# A minibinder for the IS110-like transposase N-terminal domain

A tyrosine on a target helix sits at the centre of this site, with an arginine to either side and a leucine patch nearby. The target is a Transposase IS110-like N-terminal domain-containing protein from Vibrionales.

Target sequence: MSDYSYFCGIDLAKNHFSLHAVDQNGKVILHKSVTRSKLLTTIANMPLMRIGVETCSGAHYWARTLNKLGHDARIMAVKYVIPYRTKGKNDLNDAVAICEAVQRLSTRFVPENPPSNKPSYRYIA

Starting binder, 69 residues: QNLSDEEKLKLAIALVKQAPNFSDKQIIDLYKMILKIEENGEVIDKYTDEAAKVLPDFIMRGSRLDEQQ

Modelled complex:
């Protein structure tokens, strides 16, 4: 079980980001899409979370950015998110799948390179 | 002119470091340029260390100023 009280999945689409966040009991605390320009403001106003991001173009930048805001962002290989995806659904449902995966598959994340002079696993990317 | 996305990113990072001297309009213009560059994830990932160090705080500042328009 994770040590975190809050979990979030972010689906990085070209023109918008879809966010789904839950507390440790599965209660939804955020479920919406935002523009790229609003992502940082939206996330900065949230409690600190474990945040899943699926492997994709831009994932390393966004994971590092979310970590600098104090969150615990993890990049996940696509194959570990797929079991939680629903058929024929929108980008918000993909964020739900990523949120489910980050809660359950914490040992299968793609490492990010750590910043210089930082502990390795908190800032792996 | 027609700078590549990579050249635009390097310029944007350098300009952000000079941003304390910028007018509100200059900040908003640079902020919008950065948003466009961020759409190119391949380029932005290549410069993750430097970009993530300086751009997030600037983007949030630009977002606030742009909302006031």
């Amino acid at each position: 079980m994770s040590d975190y009280s809050y979990f979030c999945g972010i689906d990085l689409a070209k023109n918008h980001f879809s966010l789904h966040a839950v507390d440790q009991n599965g209660k939804v605390i955020l479920h919406k899409s935002v523009t790229r320009s609003k992502l940082l403001t939206t996330i900065a106003n949230m409690p600190l979370m474990r945040i899943g991001v699926e492997t994709c173009s831009g994932a390393h930048y966004w994971a590092r950015t979310l970590n600098k805001l104090g969150h615990d962002a993890r990049i996940m290989a696509v194959k570990y998110v797929i079991p939680y995806r629903t058929k024929g659904k929108n980008d918000l449902n993909d964020a739900v799948a990523i949120c489910e995966a980050v809660q359950r598959l914490s040992t299968r994340f793609v490492p990010e390179n750590p910043p210089s002079n930082k502990p390795s696993y908190r800032y792996i990317a | 002119q027609n700078l590549s996305d990579e050249e635009k990113l390097k310029l944007a990072i350098a300009l952000v470091k000079q941003a304390p001297n910028f007018s509100d309009k200059q900040i908003i213009d640079l902020y919008k340029m950065i948003l466009k560059i961020e759409e190119n994830g391949e380029v932005i990932d290549k410069y993750t260390d430097e970009a993530a160090k300086v751009l997030p705080d600037f983007i949030m500042r630009g977002s606030r100023l742009d909302e006031q328009q």

The binder's second and third helices surround that tyrosine, Tyr61. Each step mutates the binder and is compared with the reference, the best design so far. All structures and binding changes are computed, not measured.

## Tyr61 and the leucine patch

Step 1 puts valine in place of Ile34, on helix 2 with no lasting target contact, and leucine in place of Ala51, which rests on target Tyr61 from helix 3. Under these mutations, the interface is predicted to become much weaker. No reliable pose emerges. Leucine may crowd the ring, though the two effects cannot be separated.

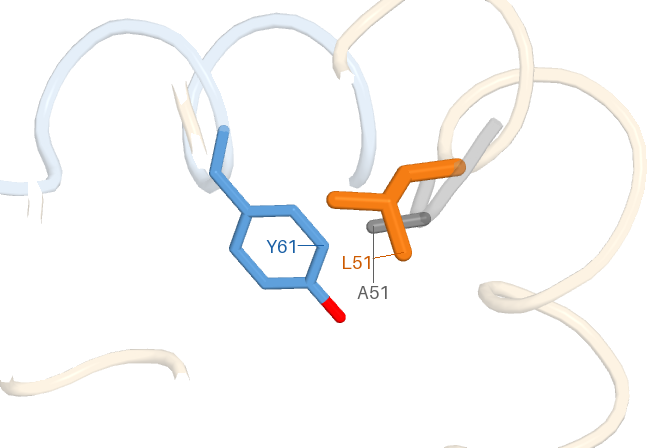
Leucine (orange) in place of Ala51 (gray), with target Tyr61 (blue). Dashes in these pictures mark polar contacts in a single prediction; only those that persist from model to model count as bonds in the text.

Step 2 puts isoleucine in place of Met60, which lies against target Leu40 from helix 3. For this variant, predicted affinity improves, and it becomes the reference. Isoleucine meets the same leucine, so its stiffer, branched chain may simply fit better.

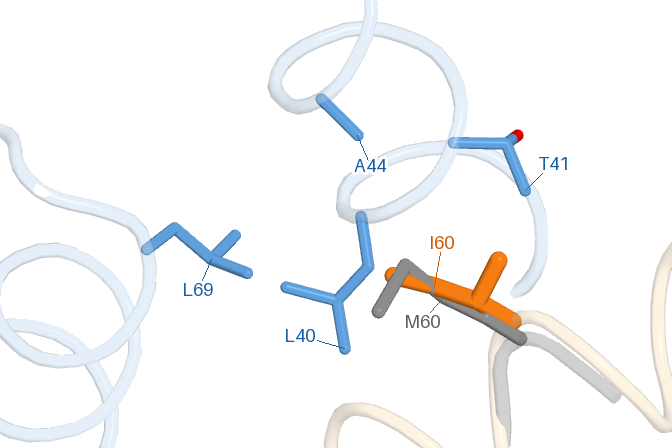
Isoleucine in place of Met60, with target Leu40, Thr41, Ala44 and Leu69.

## The Lys38 edge and the aromatic pair

Step 3 puts tyrosine in place of Leu55, which grazes target Tyr61, and alanine in place of Glu67, which forms a salt bridge with target Lys38. Predicted status: affinity greatly diminished versus the reference. The binder finds no dependable placement, perhaps through the lost charge pair, the added bulk, or both.

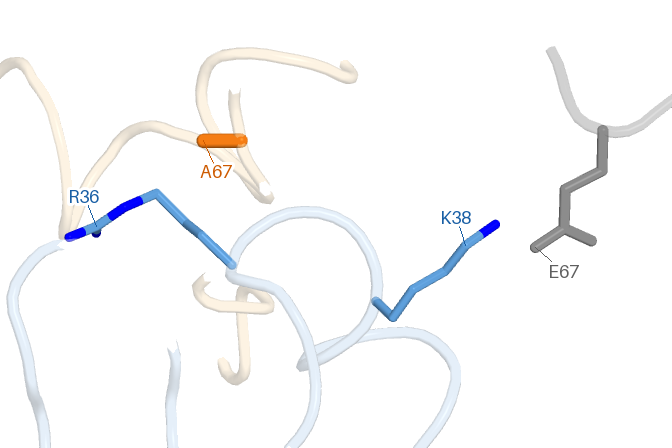
Alanine in place of Glu67, overlaid on the earlier pose, with target Arg36 and Lys38.

Step 4 puts tryptophan in place of Glu38, a helix 2 residue that hydrogen-bonds to target Tyr61 and lies against it and neighbouring Trp62. Where this mutation is made, modelled affinity slips sharply. The pose is uncertain; the large indole probably cannot reproduce glutamate's fit or accept its hydrogen bond.

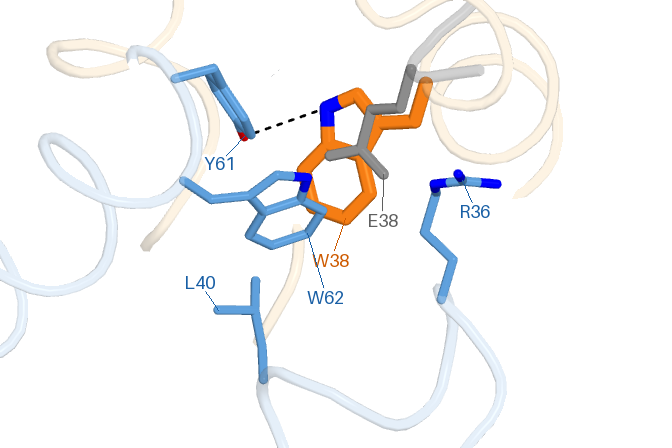
Tryptophan in place of Glu38, with target Arg36, Leu40, Tyr61 and Trp62.

## The surface around target Leu40

Step 5 puts serine in place of Ile60, which contacts target Leu40. The predicted verdict is a severely impaired binder. No convincing complex forms, and serine is probably too small and polar to cover the leucine.

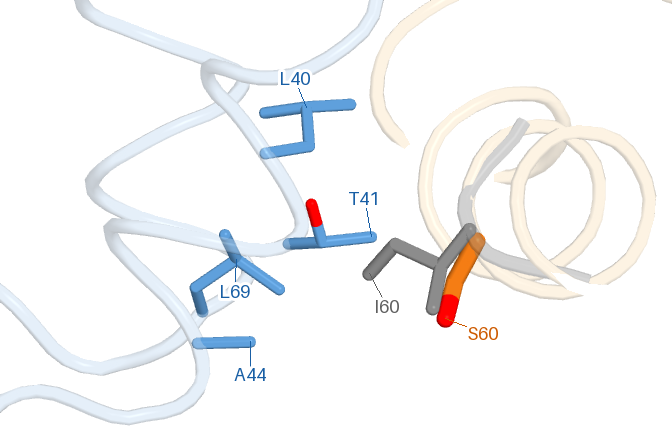
Serine in place of Ile60, overlaid on the earlier pose, with target Leu40 and Leu69.

Step 6 puts phenylalanine in place of Ile60, again at target Leu40. Under this mutation, the interface is expected to become weaker. The ring keeps that contact and also reaches target Ala44 and Leu69. Its flat shape may fit less comfortably despite the wider reach.

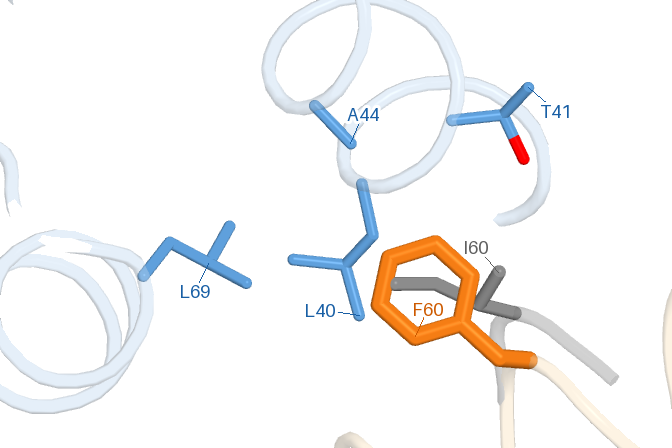
Phenylalanine in place of Ile60, with target Leu40, Ala44 and Leu69.

Step 7 puts arginine in place of Ile60, beside target Leu40, and aspartate in place of Glu67, the charge partner of target Lys38. For this variant, computed affinity declines steeply, leaving no trustworthy pose. Arginine brings charge to a nonpolar patch and aspartate shortens the acid's reach; either could be responsible.

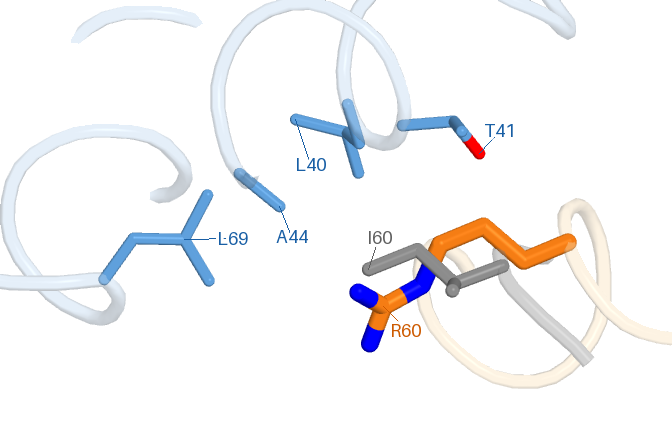
Arginine in place of Ile60, with target Leu40, Thr41, Ala44 and Leu69.

## Helix 3 along target Tyr61 and Arg64

Step 8 puts methionine in place of Ile44, which leans on target Tyr61. Predicted status: affinity greatly improved, making this the reference. Methionine keeps the contact, and its flexible, sulfur-bearing chain may follow the ring more closely. Farther along, binder Ser63 gains a hydrogen bond to the backbone of target Ser37.

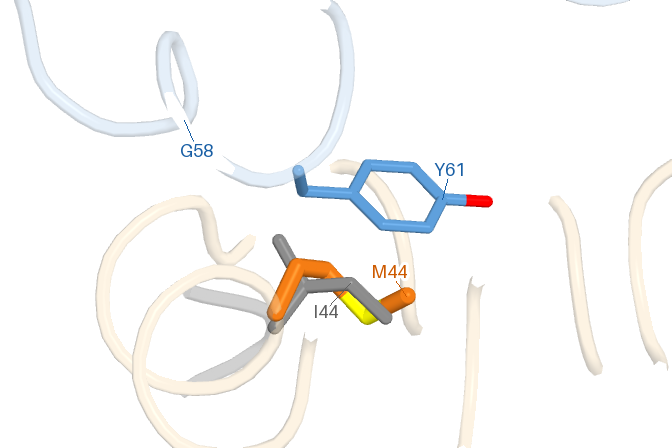
Methionine in place of Ile44, with target Gly58 and Tyr61.

Step 9 puts glutamine in place of Met44, against target Tyr61. Where this mutation is made, predicted affinity falls far, and the binder cannot be placed reliably. Glutamine is about as long as methionine, which suggests that the position needs the nonpolar character methionine and isoleucine share.

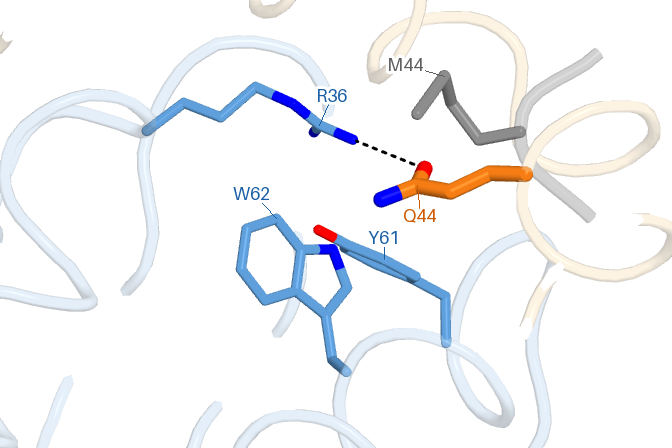
Glutamine in place of Met44, with target Arg36, Tyr61 and Trp62.

Step 10 puts glutamine in place of Glu42, whose backbone hydrogen-bonds to target Ser57, and lysine in place of Ala52, which touches target Arg64. The computed verdict is a badly impaired binder, with an unresolved pose. Lysine may crowd and repel the arginine, but losing the acid could also matter.

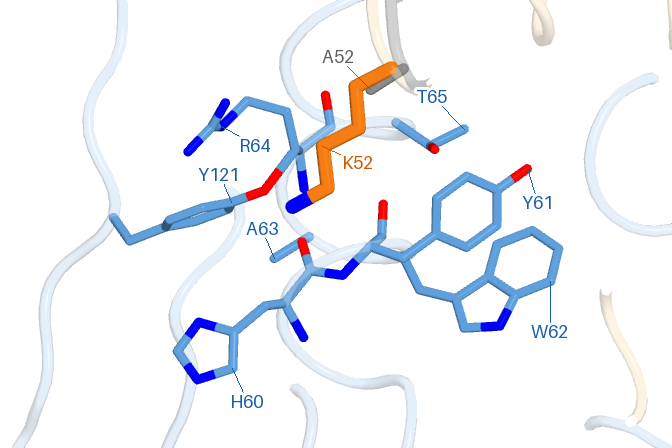
Lysine in place of Ala52, overlaid on the earlier pose, with target Tyr61, Arg64 and Thr65.

## The flanking arginines and the leucine patch

Step 11 puts serine in place of Asp49, salt-bridged to target Arg64, and lysine in place of Ile60, which covers target Leu40 and Thr41. Predicted status: affinity much diminished. Serine only brushes the arginine, and lysine retains just the leucine. Hydrogen bonds from binder Lys53 to target Lys68 and binder Ser63 to target Ser37 also disappear. Both mutations plausibly contribute.

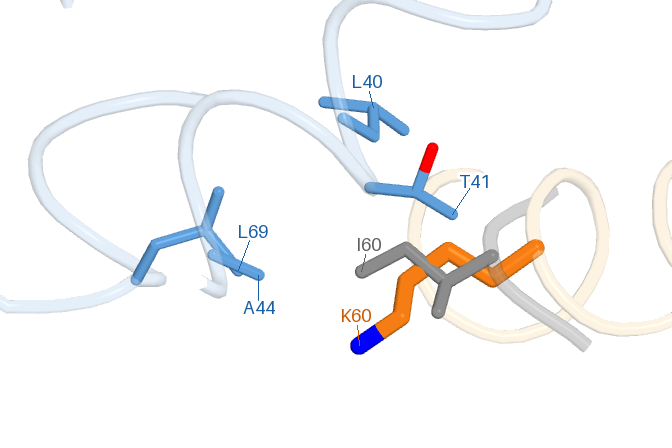
Lysine in place of Ile60, with target Leu40, Thr41, Ala44 and Leu69.

Step 12 puts phenylalanine in place of Glu38, which sits against target Tyr61 and Trp62. Under this mutation, the modelled interface becomes weaker. The ring touches both and target Arg36, but lacks the hydrogen bond to Tyr61. Binder Ile60 also loses its packing with target Thr41, as does binder Glu67 with target Lys38. As with tryptophan, aromatic bulk seems a poor substitute for the carboxylate.

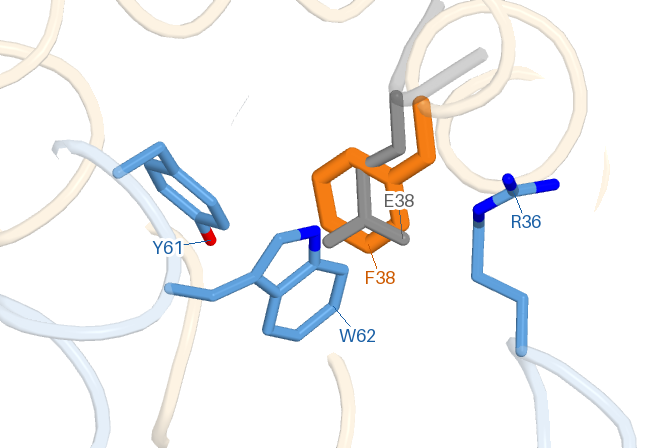
Phenylalanine in place of Glu38, with target Arg36, Tyr61 and Trp62.

Step 13 puts tyrosine in place of Ile60, over target Leu40 and Thr41. For this variant, predicted affinity declines sharply. The binder shifts, tyrosine keeps only the threonine, and binder Ser63 loses its bond to target Ser37. A hydroxyl may make an already awkward ring harder to accommodate.

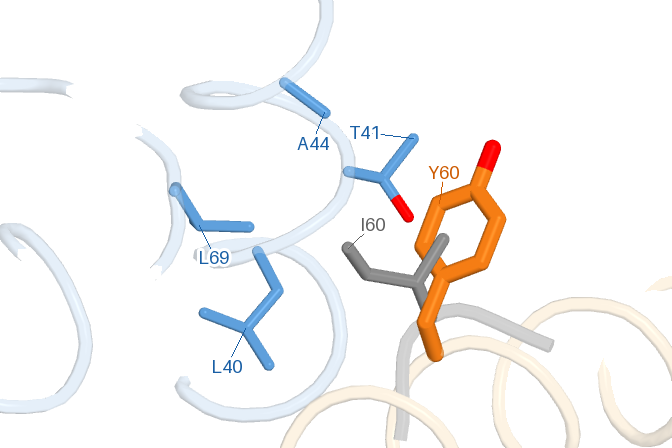
Tyrosine in place of Ile60, with target Leu40, Thr41, Ala44 and Leu69.

## The length of helix 3

Step 14 puts asparagine in place of Ala51, against target Tyr61, and tryptophan in place of Asp57, salt-bridged to target Lys68. Predicted status: affinity greatly diminished, with no credible pose. Crowding at the ring would agree with step 1, but the lost charge pair could equally explain it.

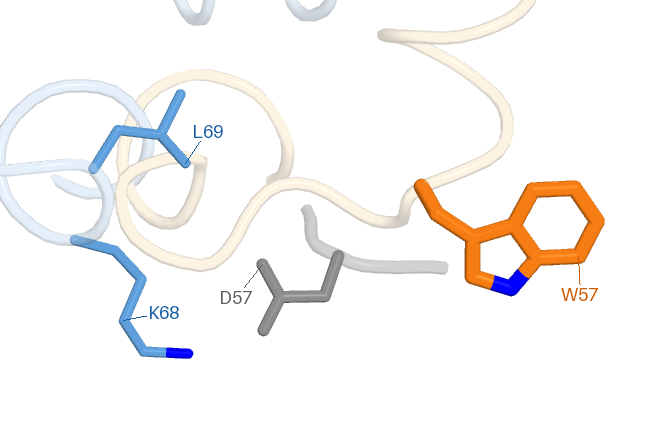
Tryptophan in place of Asp57, overlaid on the earlier pose, with target Lys68 and Leu69.

Step 15 puts serine in place of Thr48 and methionine in place of Ile59. The threonine touches target Tyr61 and Arg64 and hydrogen-bonds to the tyrosine's backbone; the isoleucine meets target Leu40. Where these mutations are made, predicted affinity climbs, and both enter the reference. Serine stays against the tyrosine and now hydrogen-bonds to the arginine, while methionine only skims the leucine. The new bond may help, but neither mutation is tested alone.

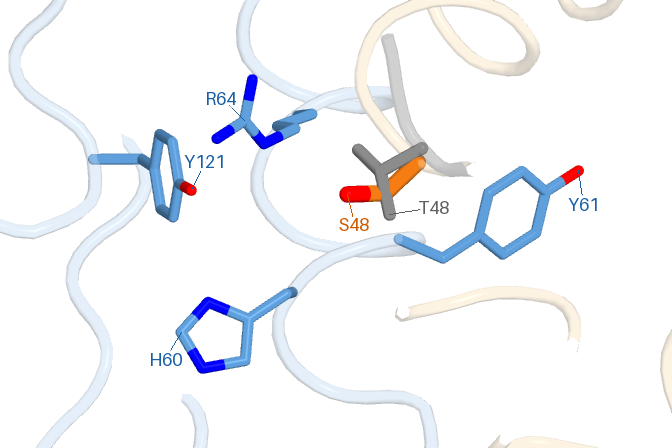
Serine in place of Thr48, with target His60, Tyr61 and Arg64.

Step 16 puts arginine in place of Ser63, which bonds to the backbone of target Ser37. The predicted verdict is a roughly equivalent binder, so the reference stands. Arginine hydrogen-bonds to target Ser37 and touches target Thr41 and Lys38, whose salt bridge with binder Glu67 is lost. That loss and the neighbouring positive charges may cancel the added packing.

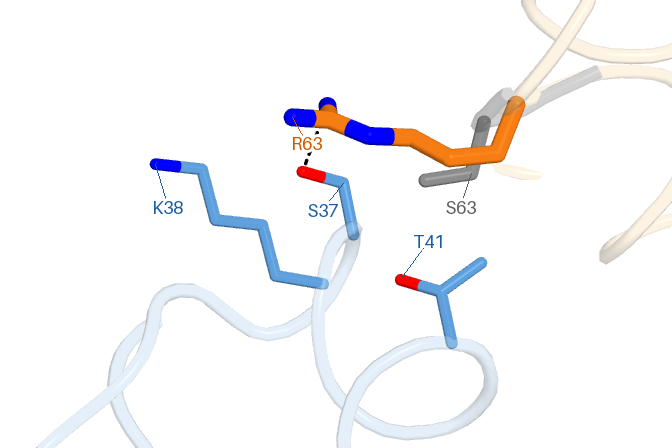
Arginine in place of Ser63, with target Ser37, Lys38 and Thr41.

Step 17 puts tryptophan in place of Asp49, the charge partner of target Arg64, and valine in place of Met59, which skims target Leu40. Under these mutations, the interface is predicted to become much weaker. Valine meets the leucine, and tryptophan lies against the arginine without a salt bridge. Target Arg36 also loses its hydrogen bond with binder Leu35 and salt bridge with binder Glu38. The packing apparently cannot repay these polar losses.

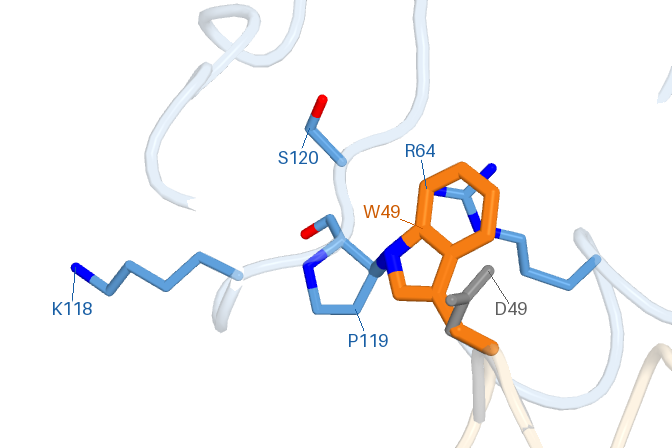
Tryptophan in place of Asp49, the old binder overlaid on the new pose, with target Arg64, Lys118, Pro119 and Ser120.

## What the target wants

The best design comes from step 15 and is predicted to bind far better than the start. It carries Met44, Ser48, Met59 and Ile60.

Final sequence: QNLSDEEKLKLAIALVKQAPNFSDKQIIDLYKMILKIEENGEVMDKYSDEAAKVLPDFMIRGSRLDEQQ

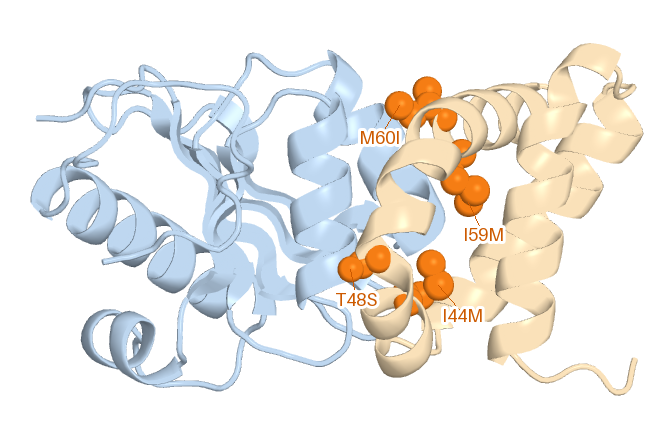
The final complex, target pale blue and binder pale orange, with side chains that differ from the start as orange spheres.

The predictions favor nonpolar side chains at two binder positions: methionine at 44, against target Tyr61, and isoleucine at 60, against target Leu40 and Leu69. Small residues appear to suit binder positions 48, 51 and 52, though that evidence, like that for Met59, comes only from paired mutations.

Around this core, they favor acids facing the target's basic residues. Binder Glu38 pairs with target Arg36 and hydrogen-bonds to target Tyr61. Binder Asp49 and Glu67 pair with target Arg64 and Lys38 respectively, although neither is mutated alone. Binder Asp45, never varied, bonds to the backbone of target Gly58, His60 and Tyr61.

The predictions disfavor polar side chains at binder positions 44 and 60 and aromatic rings at 38 and 60. Less certainly, they also disfavor positive charge at 52 or 60 and giving up a salt bridge for added bulk.